# Single-residue changes in an antibody Fv modelled against a Verrucomicrobiota STAS domain

The target was a STAS domain-containing protein from a Verrucomicrobiota bacterium: MKRAAQLRISEKIEGQDRILSFHGSADILSMPSVQALLSRYSREEIRLLLVDLSETEFINSPVWAVITLYARKQRDQSRVAIIGMSERIKGSFEMMGLQKELLTFPDIETARRELLQ

The starting binder was an antibody Fv: VH: EVQLQESGPSLVKPSQTLSLTCSVTGDSITSDDGSWIRKFPGNKLEYMGYIDYKGGTNYHPSLKSRISITRDTSKNQYYLQLNSVTTEDTATYYCARWGLGYWGQGTSVTVSS VL: DIVLTQSPATLSVTPGDSVSLSCRASQSVDLKLHWYQQKSHESPRLLIKYAYILNSGIPSRFSGSGSGTDFTLSINSVETEDFGMYFCQQSNELPYTFGGGTKLEIK

The site comprised the target's helical residues R75, Q99–E101 and R113–L115, strand residues R79 and V80, and loop residues L102, L103, F105 and Q117. Binder residues are marked HC (heavy chain) or LC (light chain), numbered sequentially along each chain; unmarked residues are the target's. The LC made most of the starting contacts, while HC D32 formed a salt bridge with R113. Nothing was measured in a laboratory: structures and outcomes alike were computed.

## 1. HC G99Y

HC G99, in CDR-H3, only grazed E114. Predicted affinity after its change to tyrosine was reduced relative to the starting design, the first running best. The complex could not be modelled with confidence. The loop may have lacked room for a ring, or needed glycine's backbone freedom.

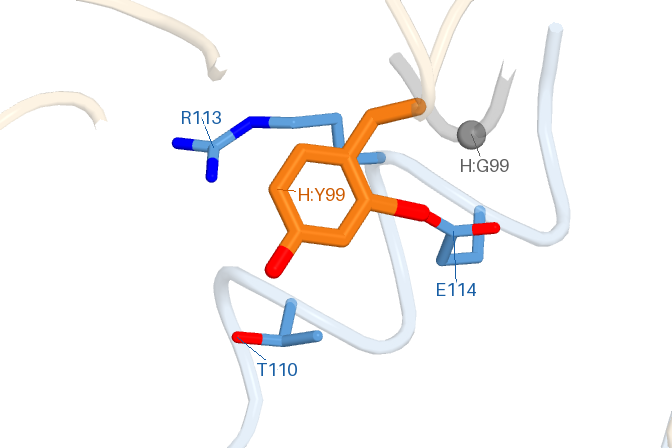
HC G99Y is shown near T110, R113 and E114, with the old side chain gray, the new one orange and the target's residues blue. Each close-up shows one of several predicted models, with close polar atoms joined by dashes; a bond that most other predictions lack is treated as absent in the text.

## 2. LC L54Y

LC L54, in CDR-L2, hydrogen-bonded to R79 through its backbone. Judged against the running best, tyrosine here conferred diminished predicted binding. No reliable pose emerged. A backbone bond requires no particular side chain, so the original contact did not explain the loss.

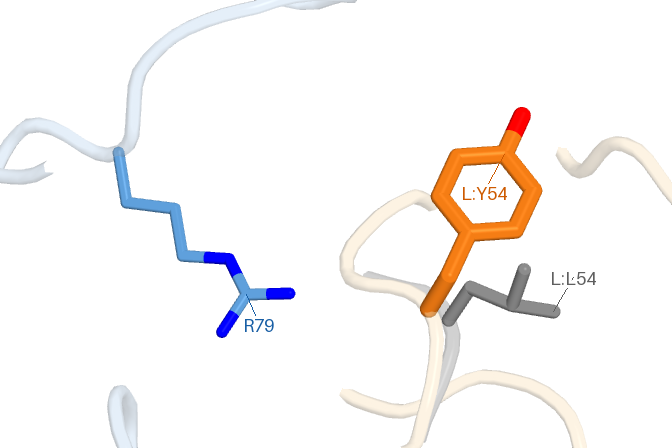
LC L54Y is shown beside R79.

## 3. LC Y50F

LC Y50, in CDR-L2, lay against L103 and F105 and hydrogen-bonded to E114. Its change to phenylalanine counted as a predicted loss for binding, and the Fv's placement became uncertain. Since phenylalanine keeps the ring but lacks the hydroxyl, the bond to E114 probably mattered alongside the hydrophobic packing.

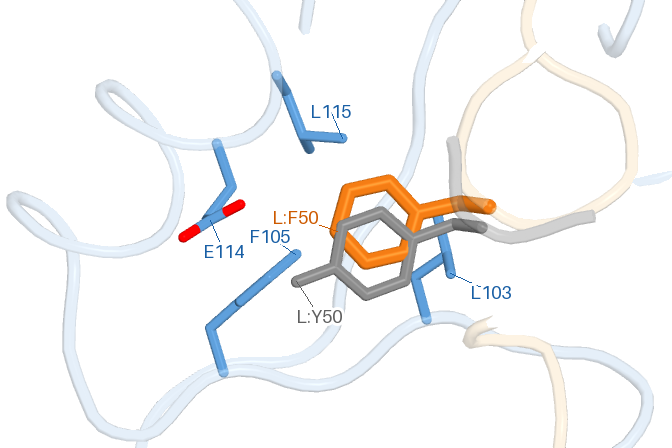
LC Y50F is shown with L103, F105, E114 and L115.

## 4. LC D30L

LC D30, in CDR-L1, rested against Q99. The leucine variant was predicted to bind less tightly than the running best and gave no dependable pose. A short, acidic side chain may have suited the polar, positively charged surroundings of Q99 and K100 better than a hydrocarbon.

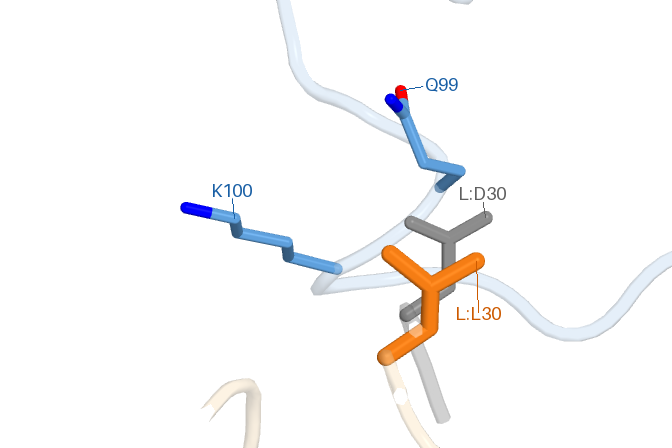
LC D30L is shown near Q99 and K100.

## 5. LC L54R

LC L54, with its backbone bond to R79, was next changed to arginine. This was expected to raise affinity greatly, and the variant became the running best. LC R54 made the same bond and no new contact, leaving the gain unexplained. Arginine might have favored a useful conformation of CDR-L2.

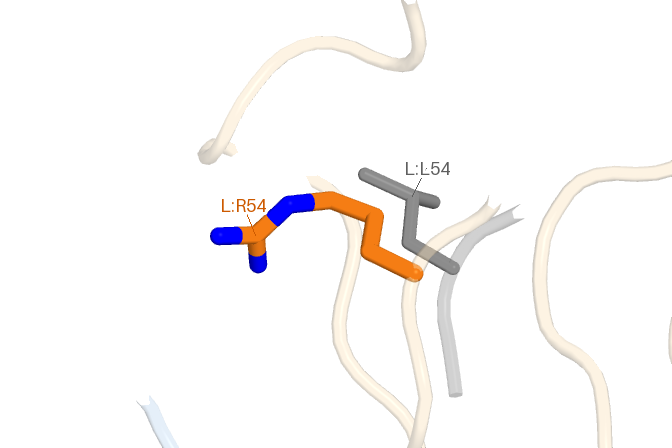
LC L54R is shown with no target residue close enough to be drawn.

## 6. LC R54S

The new LC R54, which held R79 through its backbone, was changed to serine. Predicted affinity afterwards was reduced, so arginine stayed. Serine preserved the backbone bond, suggesting that the side chain mattered in some way the direct contacts did not reveal.

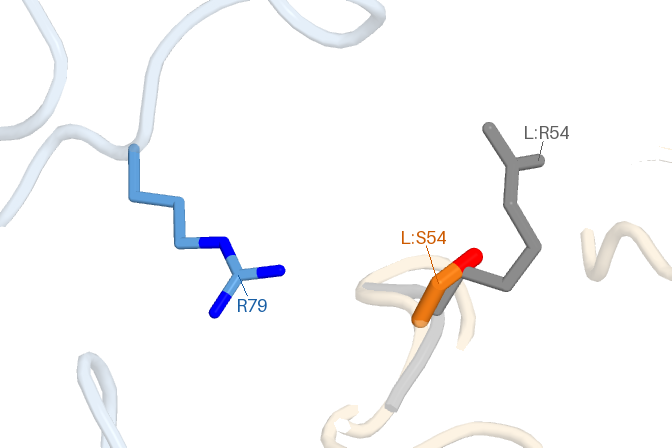
LC R54S is shown beside R79.

## 7. LC S28R

LC S28, in CDR-L1, made only glancing contact with K100. Against the running best, arginine here conferred greatly diminished predicted binding. It merely brushed Q99, and may have brought an unfavorable positive charge near K100 without any compensating interaction.

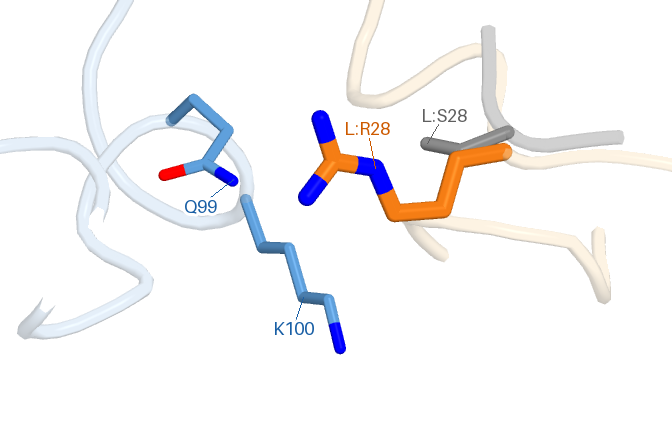
LC S28R is shown near Q99 and K100.

## 8. LC Y52P

LC Y52, in CDR-L2, packed against R75. Its change to proline ranked as a large predicted loss, with no trustworthy model of the complex. Proline removed a ring well suited to lying against arginine and may also have distorted the loop; the two effects could not be separated.

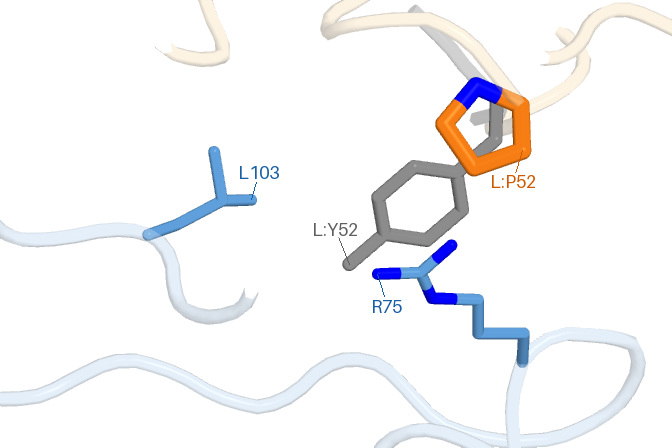
LC Y52P is laid onto the earlier design's pose, with R75 and L103 drawn.

## 9. LC K49R

LC K49, a framework residue, hydrogen-bonded to the backbone of E114 and Q117 while lying near the like charge of R79. The arginine variant was predicted to bind far less tightly than the running best, and its pose was uncertain. Charge alone appeared insufficient: the broad guanidinium group may not have fitted where lysine's compact amine met the backbone.

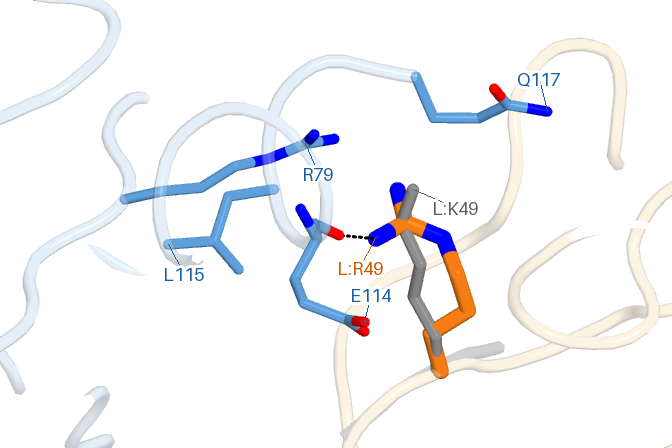
LC K49R is shown with R79, E114, L115 and Q117.

## 10. HC L100N

HC L100, in CDR-H3, had no consistent contact with the target. Its change to asparagine was expected to raise affinity and was carried forward with LC R54 in the new running best. HC N100 just reached Q117, and LC I53 gained packing against L103. A small polar residue may have let the Fv settle more favorably, although these contacts explained little.

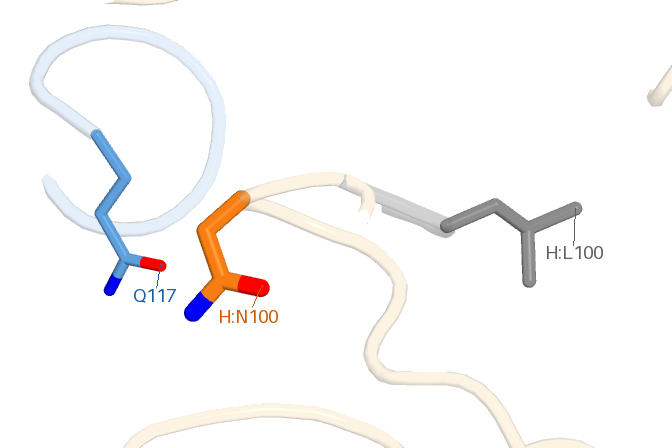
HC L100N is shown near Q117, with the old binder laid onto the new pose.

## 11. LC K49S

LC K49, still bonded to the backbone of E114 and Q117, was changed to serine. Predicted affinity was sharply reduced, and no pose could be assigned with confidence. Serine was probably too short to reach those backbone groups, a cost that relief of any repulsion from R79 did not offset.

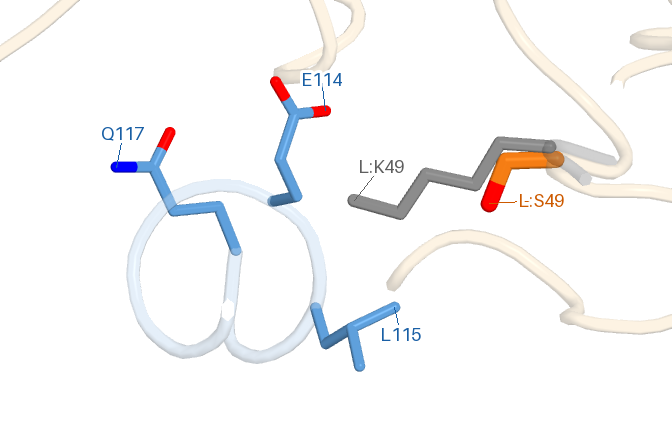
LC K49S is laid onto the earlier design's pose, with E114, L115 and Q117 drawn.

## 12. LC D30R

LC D30, still against Q99, was changed to arginine. Relative to the running best, this conferred much weaker predicted binding, and the binding mode was unresolved. Reversing the charge near K100 plausibly turned attraction into repulsion, as well as adding bulk.

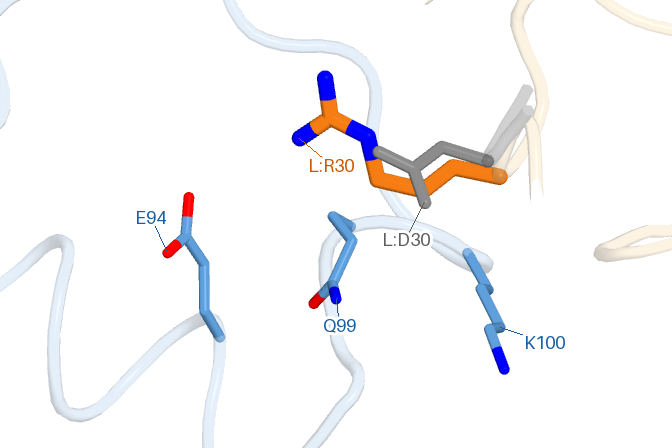
LC D30R is laid onto the earlier design's pose, with E94, Q99 and K100 drawn.

## 13. LC L31Q

LC L31, in CDR-L1, nestled against K100, E101, L102 and L103. Its change to glutamine counted as a large predicted loss and left the Fv without a convincing placement. Leucine probably suited the nonpolar surfaces of this segment, where an amide would lose water without finding good hydrogen-bond partners.

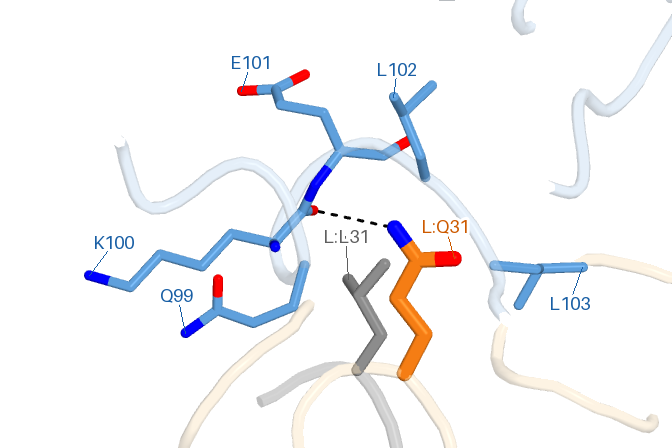
LC L31Q is shown with Q99, K100, E101, L102 and L103.

## 14. LC D30Q

LC D30, packed against Q99, was this time changed to glutamine. The variant was predicted to bind less tightly than the running best. Glutamine retained the Q99 contact, but LC I53 lost its packing against L103. Together with the leucine and arginine variants, this suggested that polarity was not enough and that aspartate's charge, shortness or both mattered.

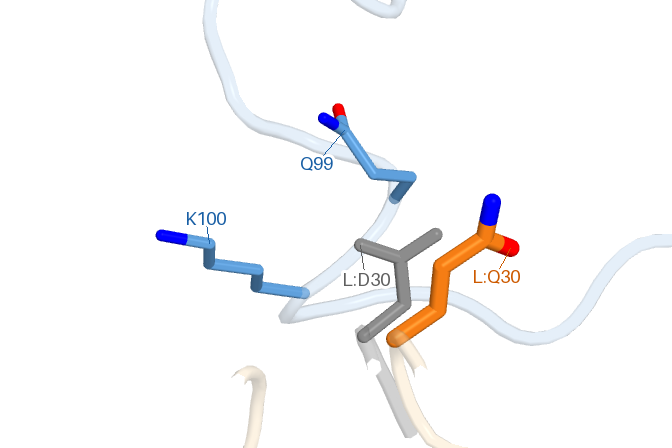
LC D30Q is shown near Q99 and K100.

## 15. HC D32N

HC D32, in CDR-H1, no longer formed its initial salt bridge and only skimmed R113 and Q117. Its change to asparagine was expected to raise affinity, and it joined the two retained changes in the running best. HC N32 packed against R113 and hydrogen-bonded to Q117, although LC I53 lost contact with L103. The amide, which can both donate and accept hydrogen bonds, probably suited Q117 better than a carboxylate did.

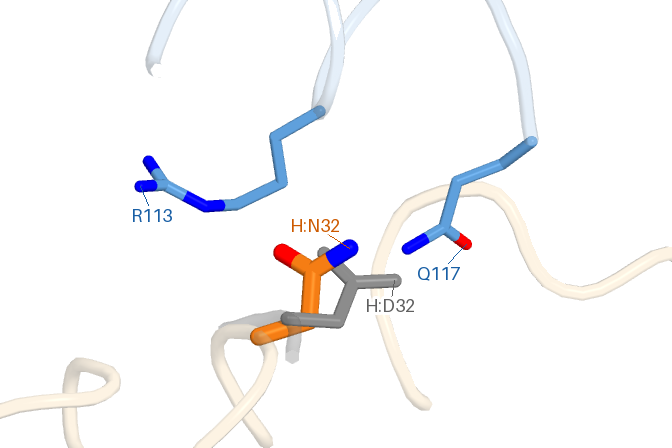
HC D32N is shown with R113 and Q117.

## 16. LC K49L

LC K49, now bonded to the backbone of E114 and close to R79, was changed to leucine. Predicted affinity was greatly reduced. Leucine made only marginal contact with E114, and HC N32 lost its bond to Q117. The results with arginine, serine and leucine together implied a need for both lysine's reach and its compact hydrogen-bond donor.

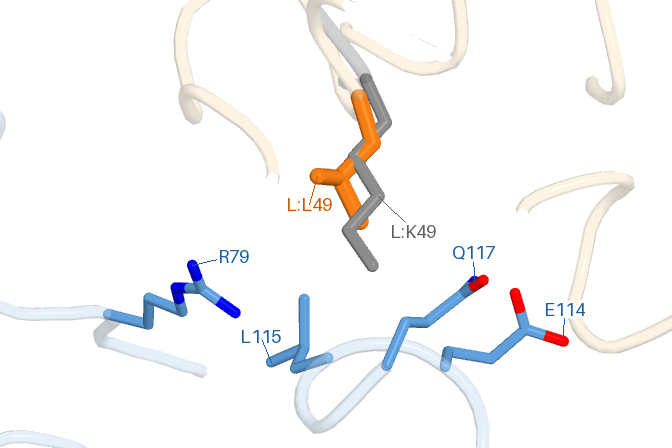
LC K49L is shown with R79, E114, L115 and Q117.

## 17. HC D33Y

HC D33, in CDR-H1, made no persistent contact with the target. Judged against the running best, tyrosine here conferred essentially no change in predicted binding, and it was not retained. The ring lightly touched E114 and HC Y53 gained a hydrogen bond to R113, but HC N32 lost its contacts with R113 and Q117. These gains and losses may have cancelled.

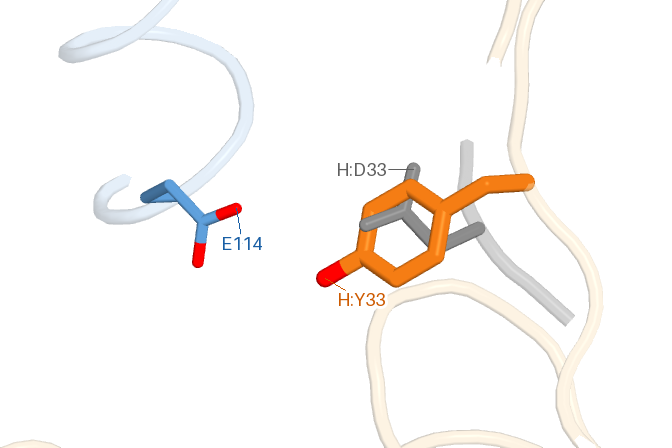
HC D33Y is shown near E114.

## The best design and the target's preferences

The best design combined LC L54R, HC L100N and HC D32N: VH: EVQLQESGPSLVKPSQTLSLTCSVTGDSITSNDGSWIRKFPGNKLEYMGYIDYKGGTNYHPSLKSRISITRDTSKNQYYLQLNSVTTEDTATYYCARWGNGYWGQGTSVTVSS VL: DIVLTQSPATLSVTPGDSVSLSCRASQSVDLKLHWYQQKSHESPRLLIKYAYIRNSGIPSRFSGSGSGTDFTLSINSVETEDFGMYFCQQSNELPYTFGGGTKLEIK

Its interface was modelled with confidence, and it was predicted to bind far better than the starting Fv.

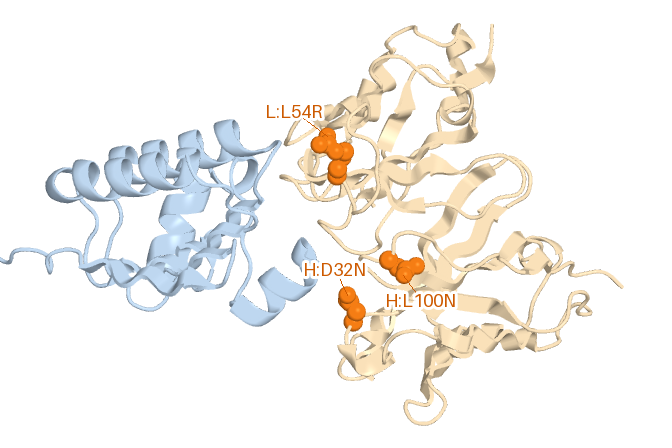
The whole final complex is shown with the target pale blue, the binder pale orange and the side chains that differ from the start as orange spheres.

The predictions favored an interface carried mainly by the LC. They called for hydrophobic leucine at LC 31 against K100–L103, and for tyrosine at LC 50, its ring against L103 and F105 and its hydroxyl available to E114. They also favored lysine at LC 49 for the backbone of E114, despite nearby R79, and a short acid at LC 30 beside Q99. Tyrosine was preferred to proline at LC 52, against R75. Arginine at LC 54 gave the largest predicted gain, for reasons the contacts left open.

On the HC, the predictions favored small, neutral amides at positions 32 and 100, near Q117. HC Y53 against R113, HC W98 against E114, LC I53 against R79 and LC S67 against K100 completed the modelled interface but were never varied. The changes to avoid, on these predictions, were added positive charge near K100 at LC 28 or LC 30, a polar residue at LC 31, tyrosine at HC 99 or LC 54, and even the conservative replacements LC K49R and LC Y50F.